# Antibody Fv variants against a HIT family protein

The antibody Fv covered a surface of a HIT family protein made up of an arginine-rich helix, the C-terminal tail that follows it, a short strand and the edges of nearby helices.

Target sequence: MLHRSHQPADYQCPFCELVQGLPFSQDNLCAPTDLIYQTELVAAIMACDGFGNYGGHAMIIPTAHLEALYDLDDATGAAIMKETKRVALAMKLAWNPEGTSTRQHNEPAGNQHVWHYHQHVFPRYHDDQLYQQLRHRVSVEDRARKAQELRRALFSPEHPEPLQASDLVR

Starting Fv: VH: QVQLVQSGAEVKKPGASVKVSCKASGYTFTDHFMNWMRQAPGQGLEWMGWILPSNGRTTYADKFQGRVTFTLDTSISTAYMELSRLRSDDTAVYYCAREDAFTEGLDYWGQGTLVTVSS VL: DVVMTQSPLSLPVTLGQPASISCRSSQSLNLIVGFHFLHWYLQKPGQSPQLLIYLASYRASGVPDRFSGSGSGTDFTLKISRVEAEDVGVYYCMQNLEHPFTFGQGTKLEIK

Predicted structure:
């Protein structure tokens, strides 16, 4: 239709390697502990980069390899938004941010650099100037702790729609 | 070397409260969830809840909700568990245990604190 | 609550022989492919529990390789290839996927 694929023909998708438990290619910056949880259609993962001093953020991705927004079917798009909400509420419990933001990029001109759809979810604080901050790599250890904190909030009875074992892939 | 040292045994009457301490050393106290368990004599383990020392957030098992409070003194790397309105069936050994983010398990346990509730 | 059911509850074993303990959960413990939030602990007589196996199949630091864990979903097994005198105690499986975290009833391993 009106869009084209931008990924290389031999693309080794770092998010597919993570969610499928495959051996990581040399350039994959993910760690297995970045995977927060996985449902049939969606996975939640820690981003390997952070901005400022807030320690990183989460991303919601389709389990299937879908390059951009245009490639989502309605069921997958709805599942992504559902889990985006669940993760944002878990951030409120785990870290008490003053707000949250979402962000998603398509194609090189839209600032996409990983050719697998991903919805960013950021914890936000007054005057944090997120869009003016320099990107930095968050250590695997720090990401593992943040993932655990979110996971505990996701399963907490205090969460308005807690994650349950029956929601997860088998 | 990671170590969790708990306060000594206590004898209490029904209706009283008890506060058990758990002093951590050998690791960054604020980096790990602290869990509390108990074990009645001759019985299995029962999870009571956890506290995250970095922000004081807690979760309590429903059975103890309203009777248990977890607190911290991060300046001395110490966690506390207070159980109120004690009953005879609260007689148990109470344990603290550190939770690890890589293993997801309770990798280090305190030595246990016997609390005896008798009239 | 996720119910954890161990079998057997009492396990007399001859020194040098293998032992096997089953743990079944009322719900799947799989968070992601290949990782199950199921852990095994050993409580030796008069001691605190100690972590043996984490995430169903990984040995904790310092645990001898005669201990192994396996299983997926709702069915998990702890195996000891050759039982030694120091293995005496009560074995617990535990899930920490859903709140409340729950333990199995315990399996008391004894040398007969």
């Amino acid at each position: 239709m009106l869009h084209r694929s931008h990924q290389p023909a031999d693309y080794q998708c770092p998010f597919c390697e993570l969610v499928q438990g495959l051996p990581f290619s040399q350039d994959n910056l993910c760690a297995p502990t970045d995977l927060i949880y996985q449902t049939e259609l969606v996975a939640a993962i820690m981003a390997c980069d952070g901005f400022g001093n807030y320690g990183g953020h989460a991303m919601i991705i389709p389990t299937a390899h879908l390059e951009a927004l245009y490639d989502l079917d309605d069921a997958t798009g709805a599942a992504i938004m559902k889990e985006t909400k669940r993760v944002a509420l878990a951030m409120k419990l785990a870290w008490n941010p003053e707000g949250t933001s979402t962000r998603q990029h398509n194609e090189p001109a839209g600032n996409q650099h990983v050719w697998h759809y991903h919805q960013h979810v950021f914890p936000r604080y007054h005057d944090d100037q997120l869009y003016q901050q320099l990107r930095h790599r968050v250590s695997v250890e720090d990401r593992a702790r943040k993932a655990q904190e979110l996971r505990r909030a996701l399963f907490s009875p205090e969460h308005p729609e807690p994650l349950q074992a029956s929601d997860l892939v088998r | 070397q990671v170590q969790l040292v708990q306060s000594g045994a206590e004898v209490k009457k029904p209706g009283a409260s008890v506060k058990v301490s758990c002093k951590a050393s050998g690791y960054t106290f604020t980096d790990h969830f602290m869990n509390w368990m108990r074990q009645a004599p001759g019985q299995g383990l029962e999870w009571m809840g956890w506290i995250l020392p970095s922000n004081g957030r807690t979760t309590y098992a429903d059975k103890f909700q309203g009777r248990v409070t977890f607190t911290l003194d991060t300046s001395i790397s110490t966690a506390y568990m207070e159980l109120s309105r004690l009953r005879s069936d609260d007689t148990a050994v109470y344990y603290c245990a550190r939770e690890d983010a890589f293993t997801e398990g309770l990798d280090y346990w305190g030595q246990g604190t016997l609390v005896t509730v008798s009239s | 609550d996720v119910v954890m059911t161990q079998s057997p509850l009492s396990l007399p074993v001859t020194l040098g022989q293998p032992a096997s303990i089953s743990c079944r959960s009322s719900q799947s413990l799989n968070l992601i492919v290949g990782f199950h939030f199921l852990h095994w602990y050993l409580q030796k007589p008069g001691q605190s529990p100690q972590l043996l196996i984490y995430l169903a199949s990984y040995r904790a630091s310092g645990v001898p390789d005669r201990f192994s864990g396996s299983g997926s979903g709702t069915d998990f097994t702890l195996k000891i290839s050759r039982v030694e005198a120091e293995d005496v105690g009560v074995y617990y499986c535990m899930q920490n996927l859903e709140h409340p975290f729950t333990f199995g009833q315990g399996t008391k391993l004894e040398i007969k």

All structures and binding effects described here were computed, and none was measured. Numbering is sequential along each chain. Binder residues carry H: (heavy) or L: (light), and target residues have no prefix. Each design was made from and compared with the reference, the best design up to that point.

## H:arginine 57 to lysine

This CDR-H2 mutation left the ranking essentially unchanged. H:Arg57 had rested against Leu93 and hydrogen-bonded to its backbone, whereas lysine only grazed it, suggesting that these contacts contributed little. The starting Fv remained the reference.

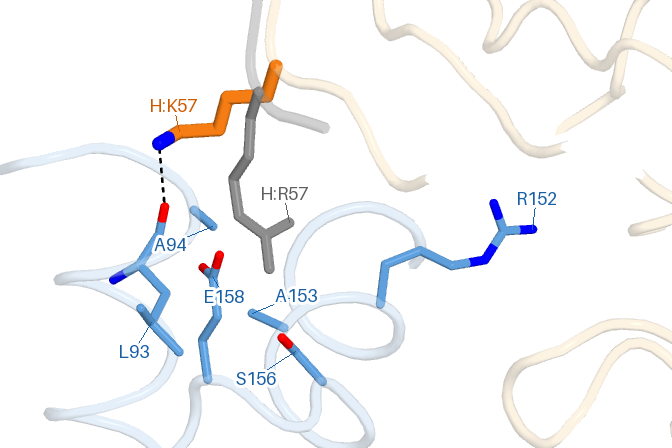
H:arginine 57 to lysine, with the old side chain gray, the new one orange and target residues, including Leu93, Ala94 and Glu158, blue. Each close-up shows one of several predicted models, with close polar atoms joined by dashes; the text follows the consensus of the predictions, so the two can differ.

## L:phenylalanine 101 to leucine

Leucine at this CDR-L3 position ranked far worse. L:Phe101 had lain against Arg152, and the variant could not be placed reliably on the target. The starting interface may have depended on that ring.

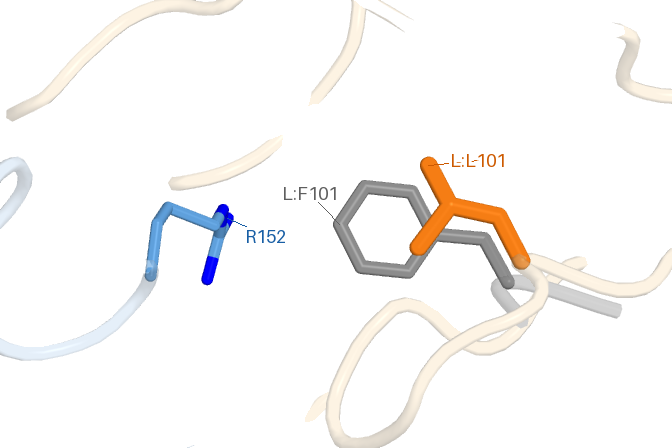
L:phenylalanine 101 to leucine, beside Arg152.

## H:tryptophan 50 to arginine

This CDR-H2 mutation was predicted to destabilize the complex severely. H:Trp50 had also packed against Arg152, and no dependable binding mode emerged without it. Replacing an aromatic face with a positive charge probably turned attraction into repulsion.

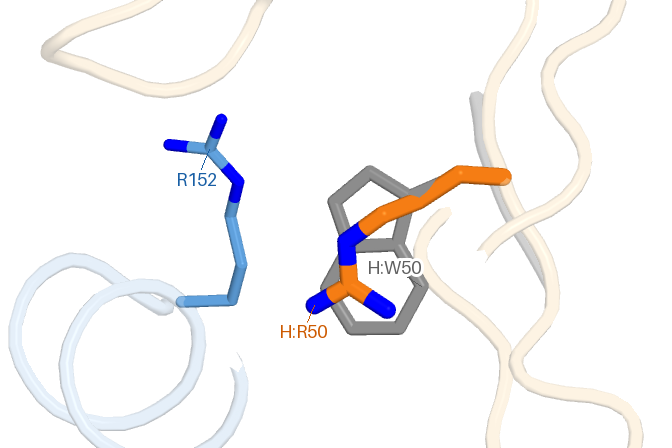
H:tryptophan 50 to arginine, beside Arg152.

## H:aspartate 100 to asparagine

The design was predicted to bind about as well as the reference. H:Asp100 in CDR-H3 had hydrogen-bonded to Gln148 through its backbone, while asparagine made only marginal contact. Neither that bond nor the charge appeared essential, and aspartate was retained.

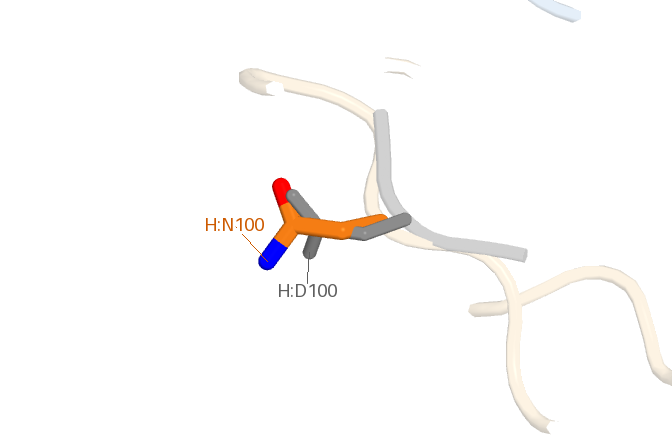
H:aspartate 100 to asparagine, with no target residue near enough to draw.

## H:alanine 101 to tyrosine

Tyrosine was predicted to boost binding, and this design became the reference. Alanine had contacted Ala144, Arg145 and Gln148 along the helix. Tyrosine kept those neighbors and reached Glu141, so the gain plausibly came from covering more of the helix.

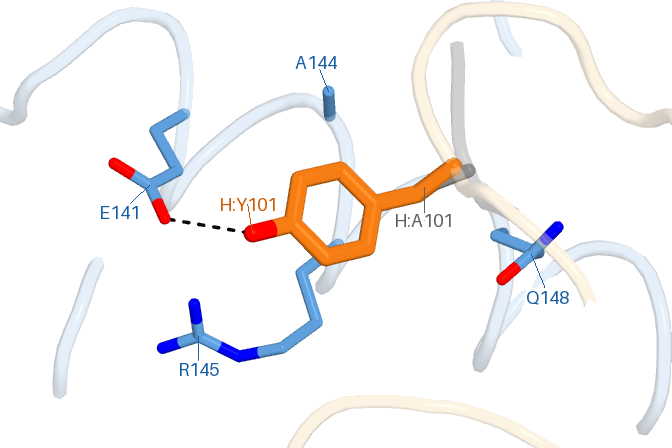
H:alanine 101 to tyrosine, with Glu141, Ala144, Arg145 and Gln148.

## L:glutamate 98 to phenylalanine

This CDR-L3 mutation ranked far better and was carried forward. Glutamate had contacted Phe155 and Ala165 and hydrogen-bonded to the Ala165 backbone. Phenylalanine gave up the bond but kept both neighbors, and L:Val33 gained contact with Val169. A ring probably suited this nonpolar patch better than a carboxylate, which is costly to remove from water.

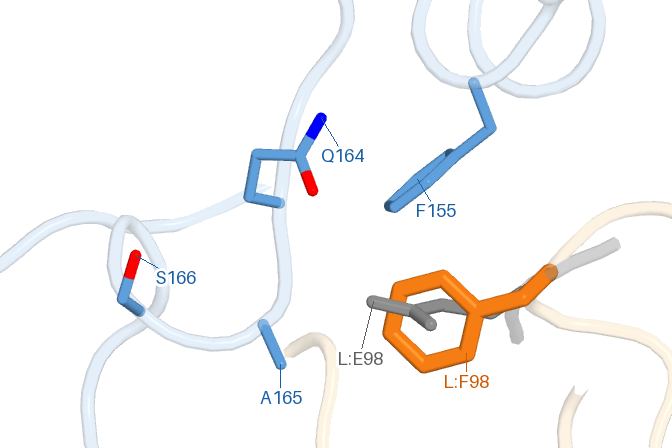
L:glutamate 98 to phenylalanine, with Phe155, Gln164 and Ala165.

## H:phenylalanine 33 to glutamate

Glutamate in CDR-H1 was predicted to diminish binding sharply. H:Phe33 had spanned Gln148, Glu149 and Arg152, but glutamate retained only Arg152, forming a salt bridge with it. The ion pair apparently could not replace the ring's broad packing.

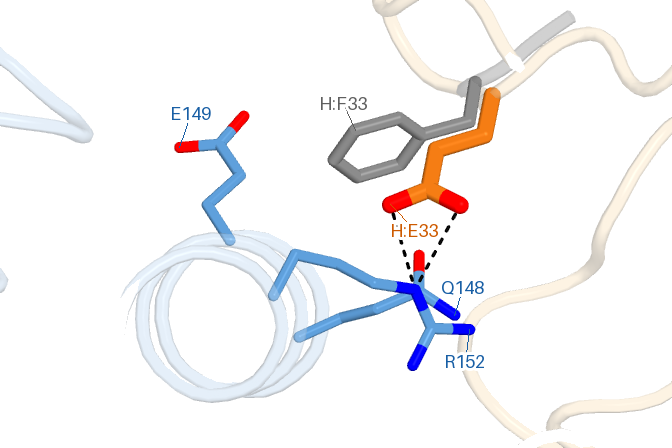
H:phenylalanine 33 to glutamate, with Gln148, Glu149 and Arg152.

## H:glutamate 99 to arginine

This charge reversal in CDR-H3 ranked far worse. H:Glu99 had made a hydrogen bond to Gln148 and a salt bridge with Arg152. The variant yielded no trustworthy model of the complex, consistent with repulsion between the new arginine and Arg152.

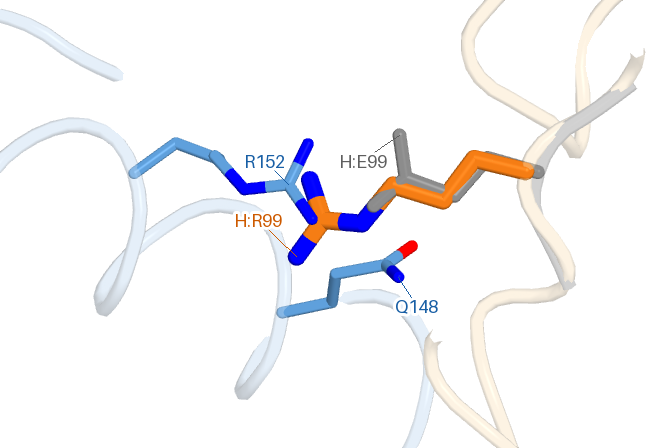
H:glutamate 99 to arginine, laid onto the earlier design's pose, with Gln148 and Arg152.

## H:glutamate 104 to methionine

Methionine in CDR-H3 had little effect on predicted binding and was not kept. Glutamate's hydrogen bond to Gln148 and salt bridge with Arg151 gave way to glancing contacts. New hydrogen bonds elsewhere, from H:Tyr101 to Glu141 and from the CDR-L1 backbone to Gln38, may have compensated.

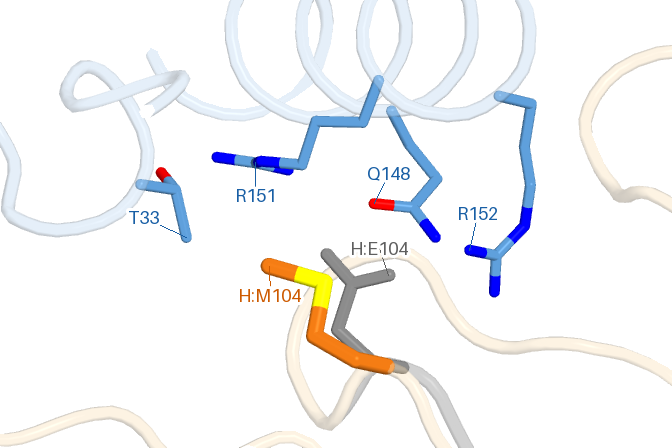
H:glutamate 104 to methionine, with Thr33, Gln148, Arg151 and Arg152.

## H:glutamate 104 to arginine

With arginine at the same position, the Fv was predicted to bind far worse. The bonds to Gln148 and Arg151 disappeared, the binder shifted, and H:Arg104 lay near the like-charged Arg170. CDR-H3 also lost packing against Val140 and Glu141. Since methionine was tolerated, the added positive charge was a likelier cause than the missing salt bridge.

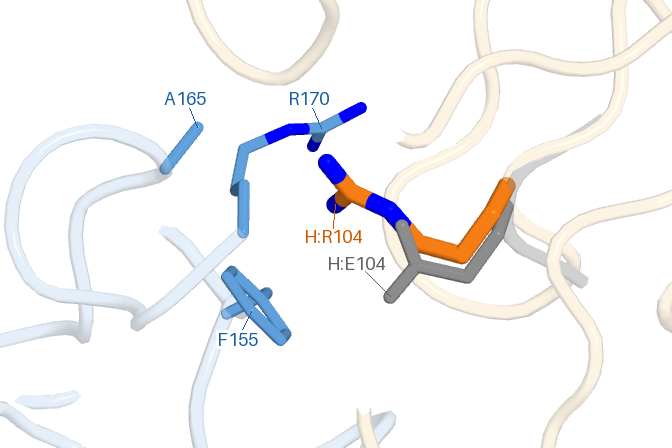
H:glutamate 104 to arginine, with the old binder laid onto the new pose near Phe155, Ala165 and Arg170.

## L:phenylalanine 101 to leucine, in the updated reference

On this occasion leucine ranked level with the reference, which kept phenylalanine. Packing against Arg152 dwindled to a light touch, while H:Tyr101 gained a hydrogen bond to Glu141 and L:Phe98 reached Gln164. These two binder residues, absent in the earlier attempt, may have made the ring dispensable, although their separate roles were not tested.

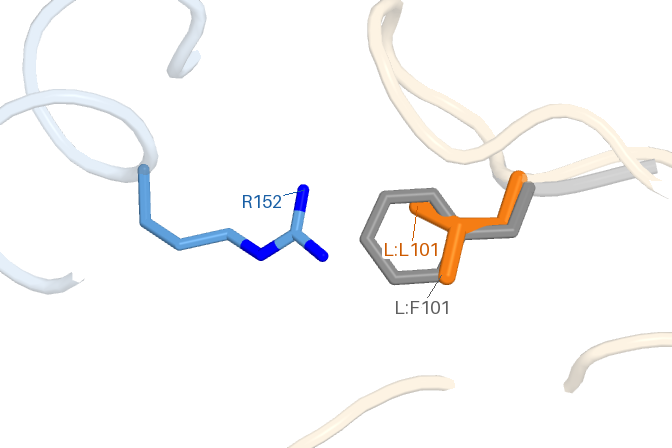
L:phenylalanine 101 to leucine, shown with Arg152.

## H:glutamate 104 to aspartate

The shorter acid left predicted stability about the same, and the reference stood. Aspartate preserved both the hydrogen bond to Gln148 and the salt bridge with Arg151. Added hydrogen bonds elsewhere, to Glu141 and Gln38, brought no evident benefit.

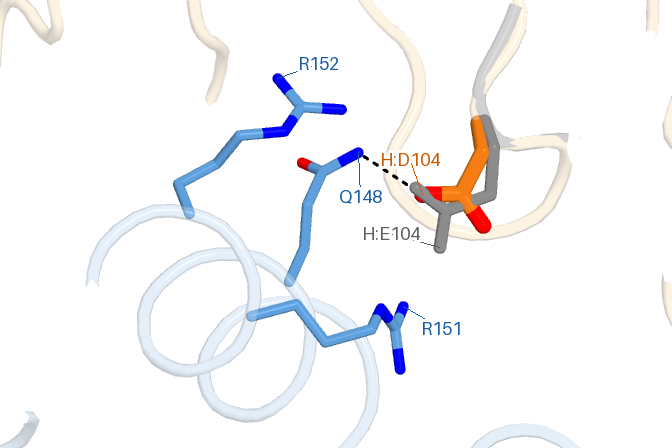
H:glutamate 104 to aspartate, with Gln148, Arg151 and Arg152.

## L:leucine 31 to alanine

This CDR-L1 mutation was predicted to stabilize the complex and entered the reference. Leucine had packed against Tyr37, Arg151, Phe155 and Leu168. Alanine exchanged those contacts for a backbone-to-backbone hydrogen bond with Gln38, while L:Val33 also bonded to Gln38 and L:Ile32 met Ile36. The smaller side chain may have let the loop settle against the strand. The Gln38 bonds alone were an incomplete explanation, having also appeared in designs that ranked no better.

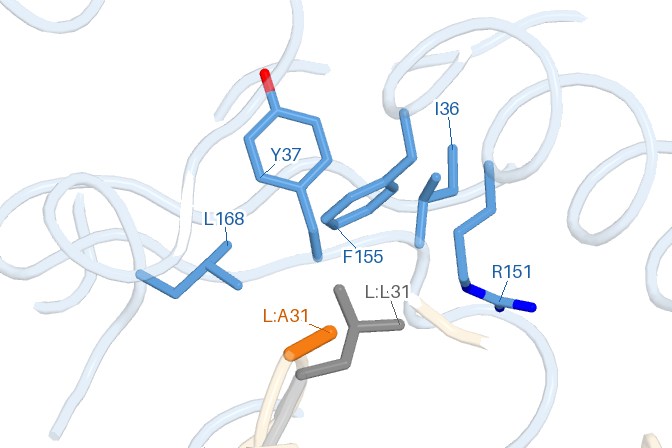
L:leucine 31 to alanine, with Ile36, Tyr37, Arg151, Phe155 and Leu168.

## L:leucine 97 to phenylalanine

Enlarging this CDR-L3 residue was predicted to destabilize the complex greatly. Leucine had contacted Phe155, and phenylalanine additionally reached Arg151 and Leu168. However, L:Ala31 lost its bond to Gln38, and L:Val33 no longer packed against Gln38 or Val169. The ring probably crowded CDR-L1 out of position.

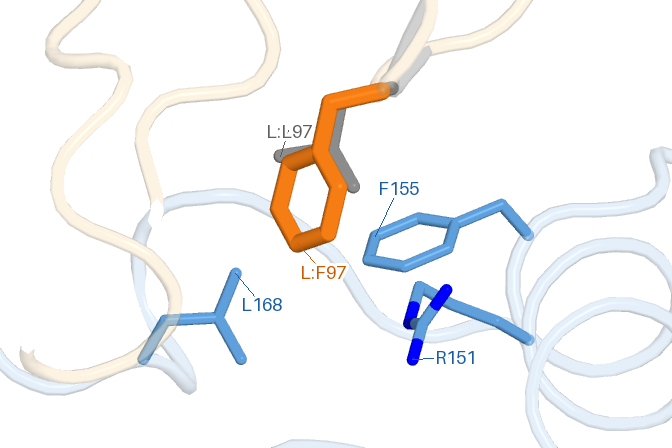
L:leucine 97 to phenylalanine, with Arg151, Phe155 and Leu168.

## H:glutamate 99 to aspartate

Aspartate ranked on a par with glutamate and was not adopted. It maintained the hydrogen bond to Gln148 and the salt bridge with Arg152. Together with the arginine variant, this suggested that charge mattered more here than length.

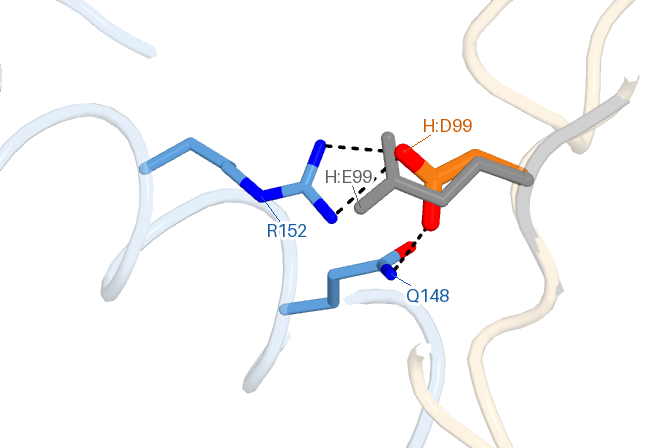
H:glutamate 99 to aspartate, with Gln148 and Arg152.

## L:isoleucine 32 to threonine

Predicted binding scarcely moved, so isoleucine stayed. It had rested on Leu35 and Ile36, whereas threonine lay against Leu35 and Tyr37. Either beta-branched side chain appeared to fit along the strand.

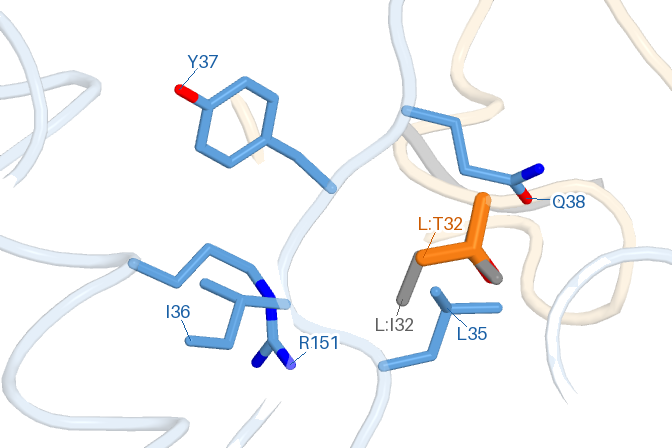
L:isoleucine 32 to threonine, with Leu35, Ile36, Tyr37 and Gln38.

## L:phenylalanine 98 to glutamate

Restoring glutamate was predicted to diminish binding, and the reference was unchanged. Glutamate kept the ring's contacts with Phe155, Gln164 and Ala165 and regained the bond to the Ala165 backbone, but other light-chain contacts with Ile36, Pro157 and Val169 were lost. The result again pointed to a preference for a nonpolar side chain here.

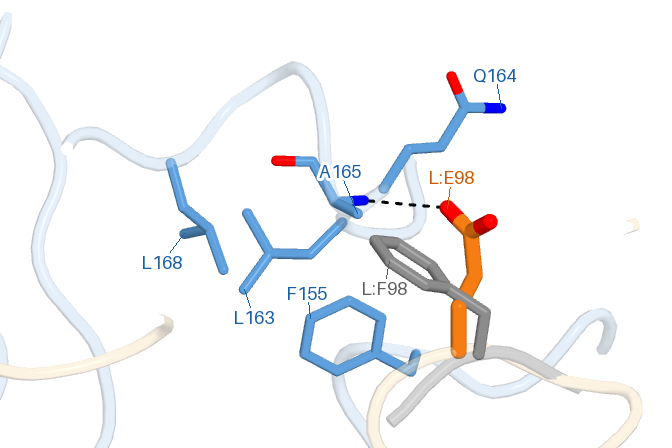
L:phenylalanine 98 to glutamate, with Phe155, Gln164 and Ala165.

## The final design and the target's preferences

The best design combined H:alanine 101 to tyrosine, L:glutamate 98 to phenylalanine and L:leucine 31 to alanine. It ranked far better than the starting Fv, and its interface was predicted with confidence.

Final Fv: VH: QVQLVQSGAEVKKPGASVKVSCKASGYTFTDHFMNWMRQAPGQGLEWMGWILPSNGRTTYADKFQGRVTFTLDTSISTAYMELSRLRSDDTAVYYCAREDYFTEGLDYWGQGTLVTVSS VL: DVVMTQSPLSLPVTLGQPASISCRSSQSLNAIVGFHFLHWYLQKPGQSPQLLIYLASYRASGVPDRFSGSGSGTDFTLKISRVEAEDVGVYYCMQNLFHPFTFGQGTKLEIK

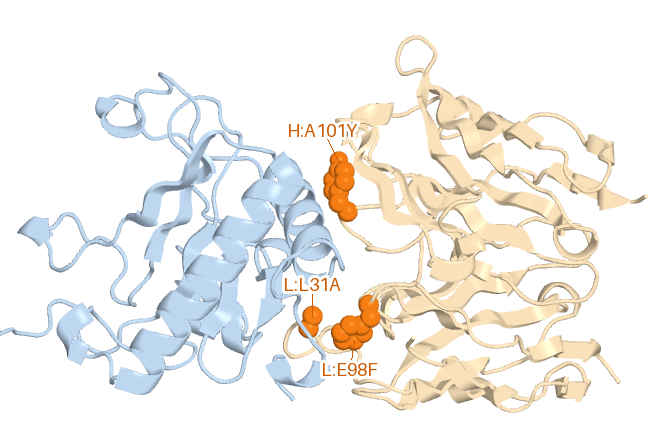
The whole final complex, with the target pale blue, the binder pale orange and side chains that differ from the start as orange spheres.

Along the helix, the predictions favored aromatic packing, with H:Phe33 and H:Trp50 against Arg152 and H:Tyr101 stretching from Glu141 to Gln148. They also favored an acid of either length at H:99 to pair with Arg152. The ring at L:101 mattered in the starting Fv but could later give way to leucine. Toward the tail and strand, the preferred residues were phenylalanine at L:98, leucine at L:97 and a small alanine at L:31, with the CDR-L1 backbone bonded to Gln38.

Conservative mutations were tolerated at H:57, H:100 and L:32, and H:104 accepted either acid or methionine. The predictions argued against arginine at H:50, H:99 or H:104, which face the target's own arginines, against glutamate in place of the rings at H:33 and L:98, and against added bulk at L:97.